The surface this binder covers, on a bacterial DUF86 domain-containing protein, is built from helices and the loops between them. It offers a mix of charged side chains, exposed backbone and hydrophobic patches, and its partner here is a 68-residue minibinder.

The target sequence: MKIDPIRITGYLTEIRRNSTALQELIEKNELYPDSIPLKAAKYILIELAEAISNTIQHILAKQKGIPVSGYIDTIVKAHDHALISEDLFQKLKPFFDFRNSLIHRYWIIDDQKLIENIKKGKKDFDQFIDEIESYTNPK

The starting binder: QIRLSPAYRRFLARLDPEDRRDQLELRREHPEQRGPQDDDPASPEAALAAQRAAPPDSWYGRIFRPPQ

Predicted structure:
Amino acid sequence: MKIDPIRITGYLTEIRRNSTALQELIEKNELYPDSIPLKAAKYILIELAEAISNTIQHILAKQKGIPVSGYIDTIVKAHDHALISEDLFQKLKPFFDFRNSLIHRYWIIDDQKLIENIKKGKKDFDQFIDEIESYTNPK
Amino acid sequence: QIRLSPAYRRFLARLDPEDRRDQLELRREHPEQRGPQDDDPASPEAALAAQRAAPPDSWYGRIFRPPQ
């Protein structure tokens, strides 16, 4: 089977768009506890996790013939099969664990600490785009 | 199917239809490559412990509400 470049481009475009939207929220200084912009940022993070997961599972299935059994399994296998670097894996695996907390344990999340982490972690999504583009178009 | 966890079914439902079919086919054809299905987290206490153990500069670091 072979990767669908149109789908990969679509996923990466969605990741880029959502990363830009997140950066705009940061730059407007609108993120504070219990704010509507912070709720939007939480949703953007869920969409980023979905698009990253879709990108990886598509490559693993189409190019490697490897099934995945969920979000964590997908990121672990991405690293095991050299789709992403060790550095990126160490950043994204905790992000997928965090995504699970947004869905299942939202009441234990400290908004102020989340805001600080959003500001530090935005670059990780850009790194993912770069590593996938290098994987699919090596030069 | 009764063997597929609800979390795994939700994961599949978000895939493009062709990819969903491919995943189910590959799972059937390659049982040795089945990982554990994504499940809901263990108890809230276990989830909190995992968050405390996460690397300090990760997304998952110390994101807990203070006790009320």

Every structure and every effect on binding below is computed, not measured. Each variant is made from the best design so far, called the reference, and compared with it.

With I63→V, the binder likely ranks alongside the starting design. This loop position packs against target F98 and L114. Valine, one carbon smaller, keeps both and adds contact with target K113 and a backbone hydrogen bond to D110, so the site seems to accept either branched side chain. The substitution is not kept.

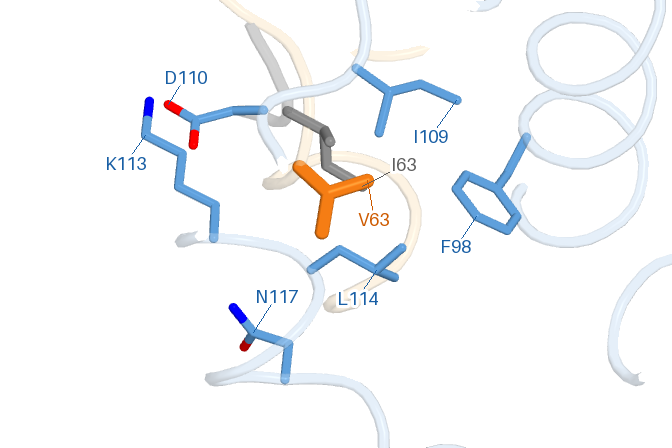
I63→V near target F98, D110, K113 and L114, with the old side chain in gray, the new one in orange and target residues in blue. These views use one predicted model apiece and draw its polar contacts as dashes; some don't hold up in repeat predictions, and the text doesn't count them.

With L26→E in place, predicted binding falls sharply. The leucine, on the binder's second helix, lies against target A61, G65 and P67, a patch with no positive charge to pair with glutamate. Putting an acid there is probably costly, though the variant cannot be placed reliably on the target to check. Leucine stays.

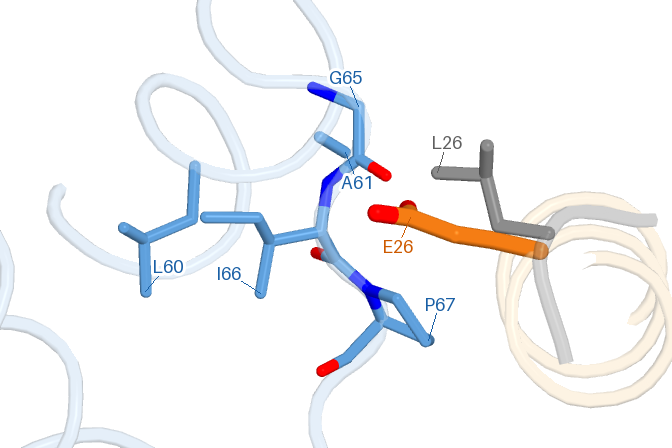
L26→E, overlaid on the reference pose beside target A61, G65 and P67.

Next comes P66→Q, probably indistinguishable from the reference in predicted binding. The loop proline has no consistent target partner in this design, and glutamine only grazes target K113. With little to lose or gain, the reference stands.

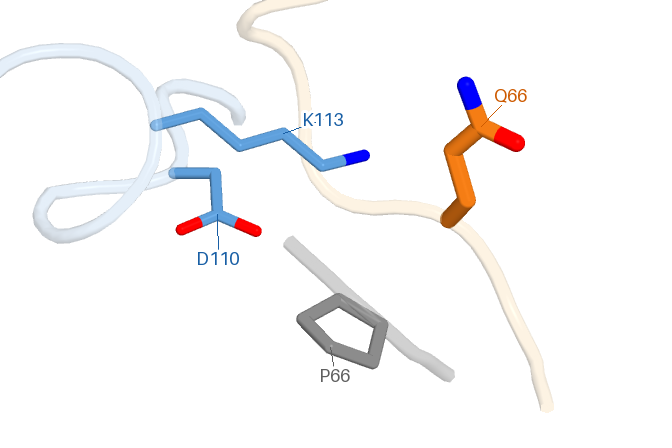
P66→Q near target D110 and K113.

For binding to the target, D19→K is predicted to be highly detrimental. On the second helix, the aspartate forms a salt bridge with target R7 and hydrogen bonds with Q57 and H58. Lysine cannot accept those bonds and would bring a positive charge toward the arginine. That plausibly explains why no dependable pose emerges, and aspartate is retained.

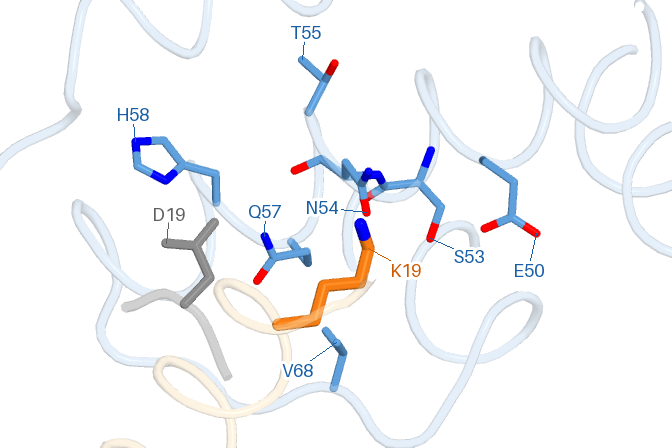
D19→K, overlaid on the reference pose among target N54, Q57 and H58.

The computed outcome of G35→Q is a complex about as stable as before. The loop glycine's backbone hydrogen bond to target S69 gives way to a glancing contact. Nearby, binder D39 takes over from D38 against target G70 and the Y71 backbone, suggesting a loop that can rearrange at little cost. Glycine stays.

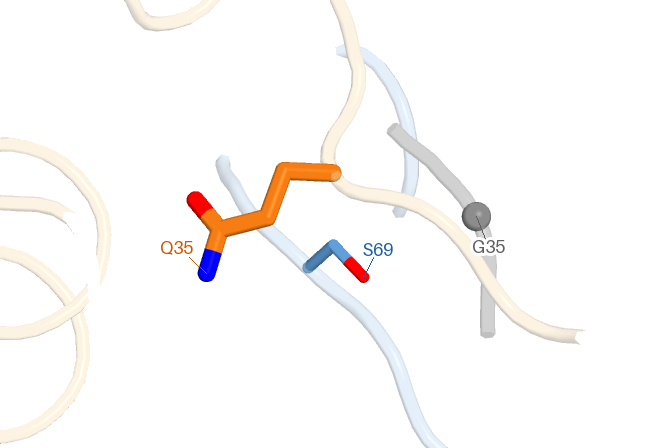
G35→Q beside target S69, with the old binder overlaid on the new pose.

With Q23→F, the binder likely ranks far below the reference. This second-helix glutamine rests on target P67 and hydrogen bonds to both Q57 and the backbone of V68. Phenylalanine is bulkier and can make neither bond. The variant has no trustworthy pose, so lost bonds and crowding remain inferences, and it is dropped.

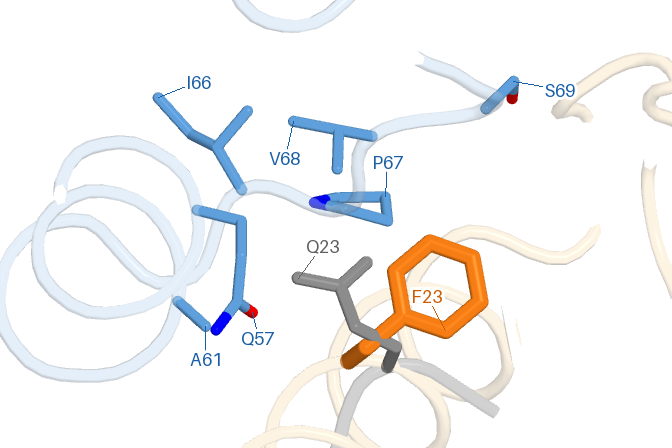
Q23→F, overlaid on the reference pose near target Q57, P67 and V68.

With R62→P in place, predicted binding stays level. Both arginine and proline merely brush target K113 from this loop position, so the long, charged side chain seems to contribute little. Binder R65 loses its packing against target I108 without evident cost, and the reference is unchanged.

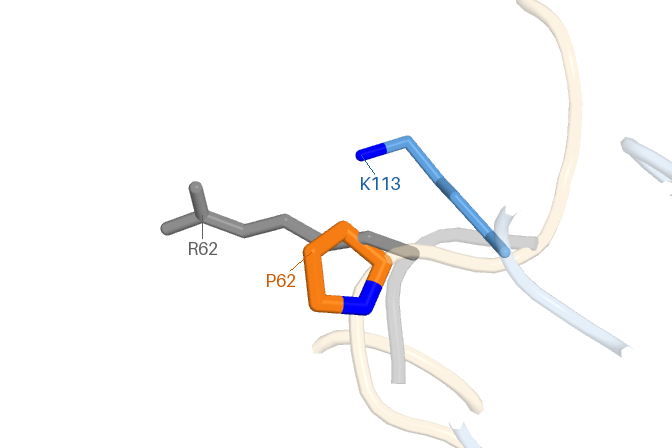
R62→P near target K113.

Consider Y8→L, expected to bind about as well as the reference. Leucine sits against target S69 from the first helix, just as tyrosine does, so this contact apparently does not need an aromatic ring. Tyrosine stays.

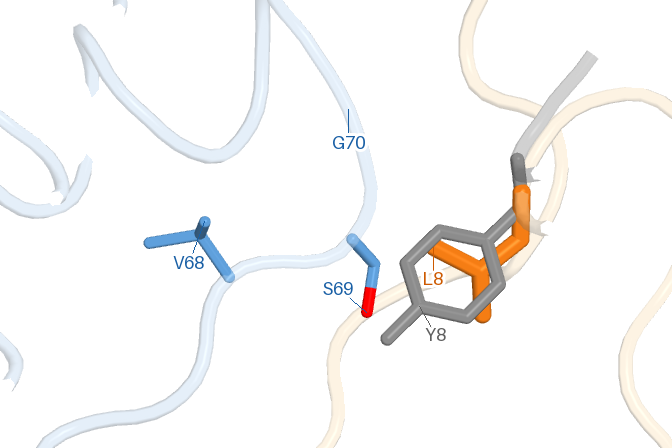
Y8→L beside target V68, S69 and G70.

For predicted binding, Y60→L is neutral. The loop tyrosine covers target P94, D97 and F98. Leucine holds on to the last two, while neighboring binder W59 picks up target P94, which may make up the difference. The substitution is not carried forward.

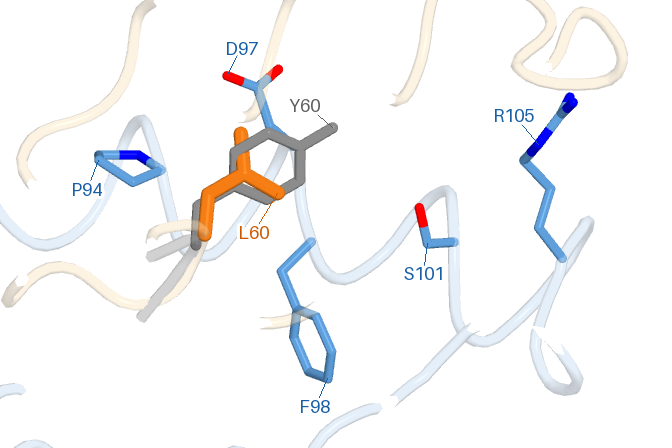
Y60→L among target P94, D97, F98 and S101.

The modelled outcome of R62→G is a more stable complex. Glycine, like arginine, hardly reaches target K113, but its neighbors shift. Binder W59 gains packing with target P94 and F98, and binder Y60 gains a hydrogen bond to target S101, although binder R65 loses one to the target W107 backbone. Proline also removes the arginine and brings no gain, so glycine's backbone freedom may be what lets the aromatics settle. This variant becomes the reference.

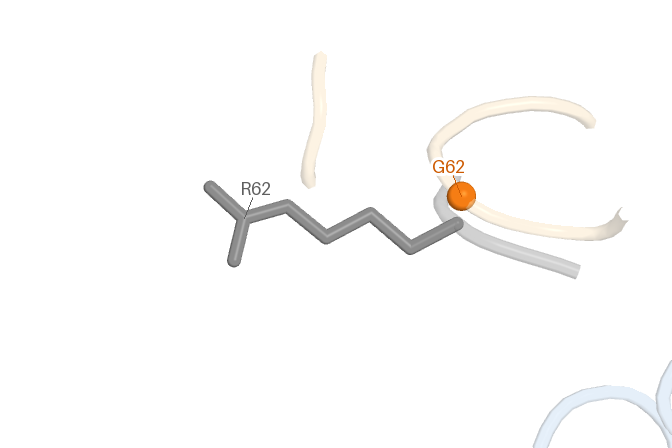
R62→G, with no target residue close enough to be drawn.

With F11→L, the binder likely ranks below the new reference. From the first helix, both side chains touch target V68, G70 and Y71, but leucine presumably covers them less fully than a flat ring. Binder D19 also loses its hydrogen bond and packing with target Q57, hinting that the effect spreads to the second helix. Phenylalanine stays.

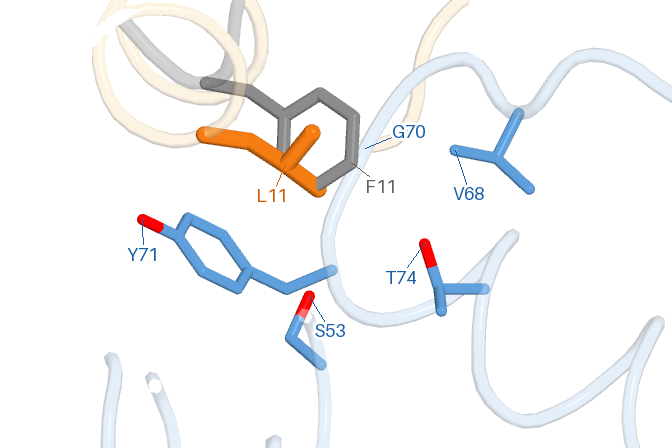
F11→L against target V68, G70 and Y71.

With Y8→F + D16→E + D57→S in place, predicted binding falls. Phenylalanine keeps the first helix's contact with target S69. In the following loop, glutamate still touches target R7 but lacks aspartate's salt bridge to it and hydrogen bond to target Y11. At loop position 57, serine trades a salt bridge with target K120 for packing against P94. The lost polar contacts are a plausible cause, but no single substitution can be blamed, and none is kept.

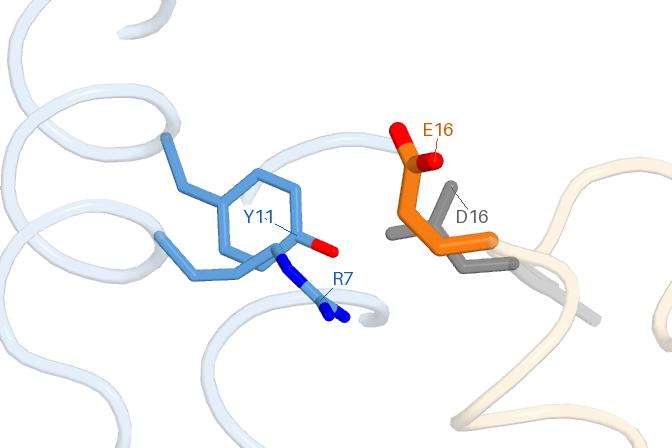
D16→E beside target R7 and Y11.

Next comes E18→N + L26→G + A50→L, probably level with the reference in predicted binding. On the second helix, asparagine gives up salt bridges to target R7 and K62, and glycine only skims G65 and P67. On the third, leucine reaches target D97, where alanine had no stable contact. Gains may offset losses, but tolerating glycine at binder position 26 suggests that glutamate's problem there is more its charge than the missing leucine. The reference stands.

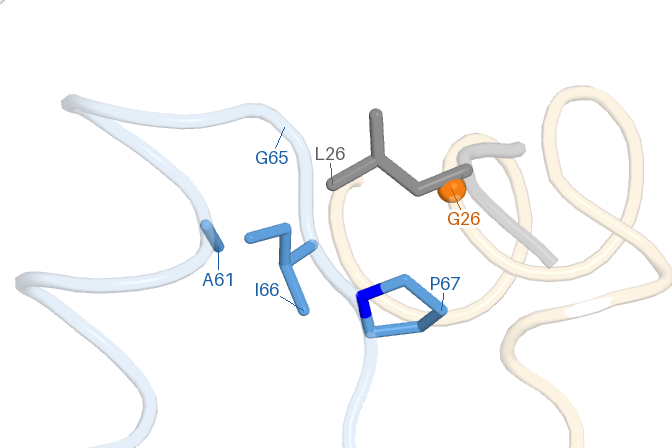
L26→G near target A61, G65 and P67.

For binding to the target, A42→P is predicted to be beneficial. The loop alanine brushes target R105, and proline makes no lasting contact at all. The adjoining third helix changes partners, however: binder P44 now meets target Y106, and binder A47 and L48 meet target W107, while several contacts with target R105 disappear. Proline restricts the backbone and may steer the helix onto those rings. It joins R62→G in the reference.

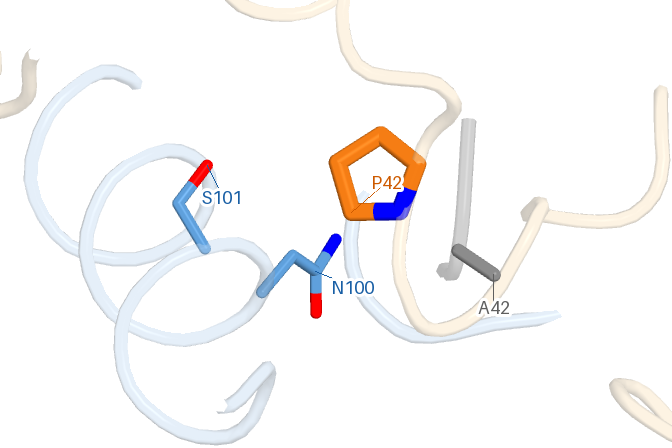
A42→P near target N100 and S101, with the old binder overlaid on the new pose.

The computed outcome of R27→Y + P41→E + I63→V is a stabilized complex. On the second helix, tyrosine exchanges arginine's hydrogen bond to target S69 for light contact with P67, V68 and S69. In the loops, glutamate only grazes target H104, where proline packed, and valine keeps target D110 and L114 but lets go of F98, I109 and K113.

These thinner contacts do not explain the gain. New hydrogen bonds elsewhere might, from binder Y8 to the target V68 backbone and from the backbones of binder D40 and S58 to target H104 and N117, respectively. I63→V alone is neutral in the starting design, and credit here cannot be divided. All three enter the reference.

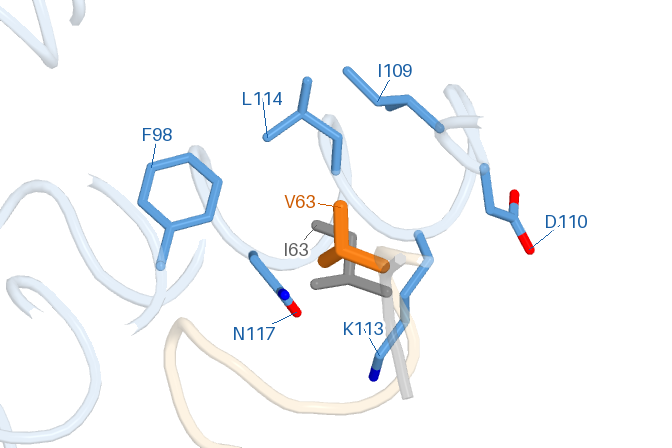
I63→V among target F98, I109, D110, K113 and L114.

With D16→L + Q33→L + P66→D, the binder likely ranks far below the reference. All three sit in loops. Leucine at 16 still touches target R7 but forfeits the salt bridge and the hydrogen bond to target Y11. Leucine at 33 keeps target P67 but loses a backbone hydrogen bond to K77. Binder P66, which by now lies against target Y106 and W107, becomes an aspartate that scarcely meets target K113, so the earlier tolerance at this position may no longer apply. Any of these losses could matter, and the variant is dropped.

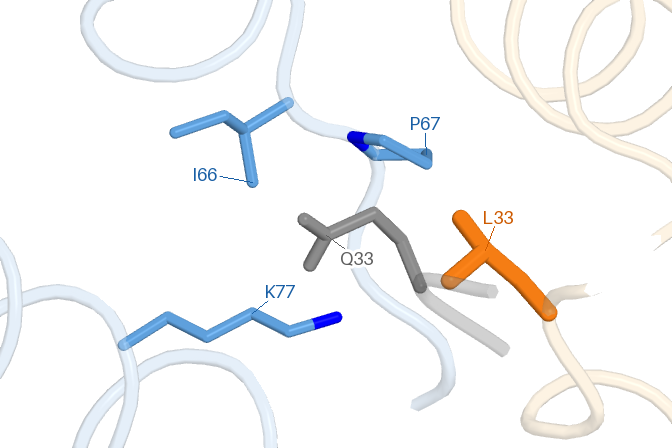
Q33→L near target I66, P67 and K77.

The best design overall carries R27→Y + P41→E + A42→P + R62→G + I63→V. It ranks far above the start in predicted binding, and its interface is modelled with confidence.

Its sequence: QIRLSPAYRRFLARLDPEDRRDQLELYREHPEQRGPQDDDEPSPEAALAAQRAAPPDSWYGGVFRPPQ

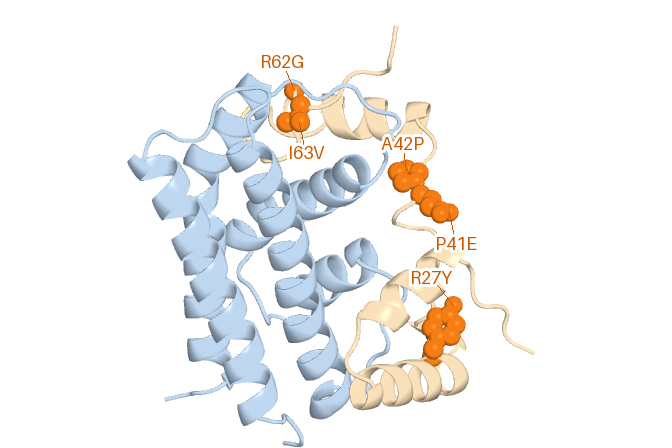
The final complex, with the target in pale blue, the binder in pale orange and side chains that differ from the start as orange spheres.

Against this target, the predictions favor a well-matched polar cluster: an aspartate at binder position 19 facing target R7, Q57 and H58, and a glutamine at binder position 23 linking target Q57 to the V68 backbone. Aspartate also looks preferable at binder position 16, though it is only ever changed in combination. Beside this cluster, they favor an aromatic ring at binder position 11 and an uncharged residue at 26.

At the other end of the interface, binder W59, Y60, V63 and F64 cover the largely hydrophobic surface around target F98 and L114. Binder positions 60 and 63 tolerate smaller nonpolar side chains, while 59 and 64 are untested. The predictions also favor glycine at 62 and proline at 42, which seem to work by positioning their neighbors. The changes to avoid in the binder are a positive charge at 19, a bulky nonpolar ring at 23, an acid at 26 and trading the ring at 11 for leucine.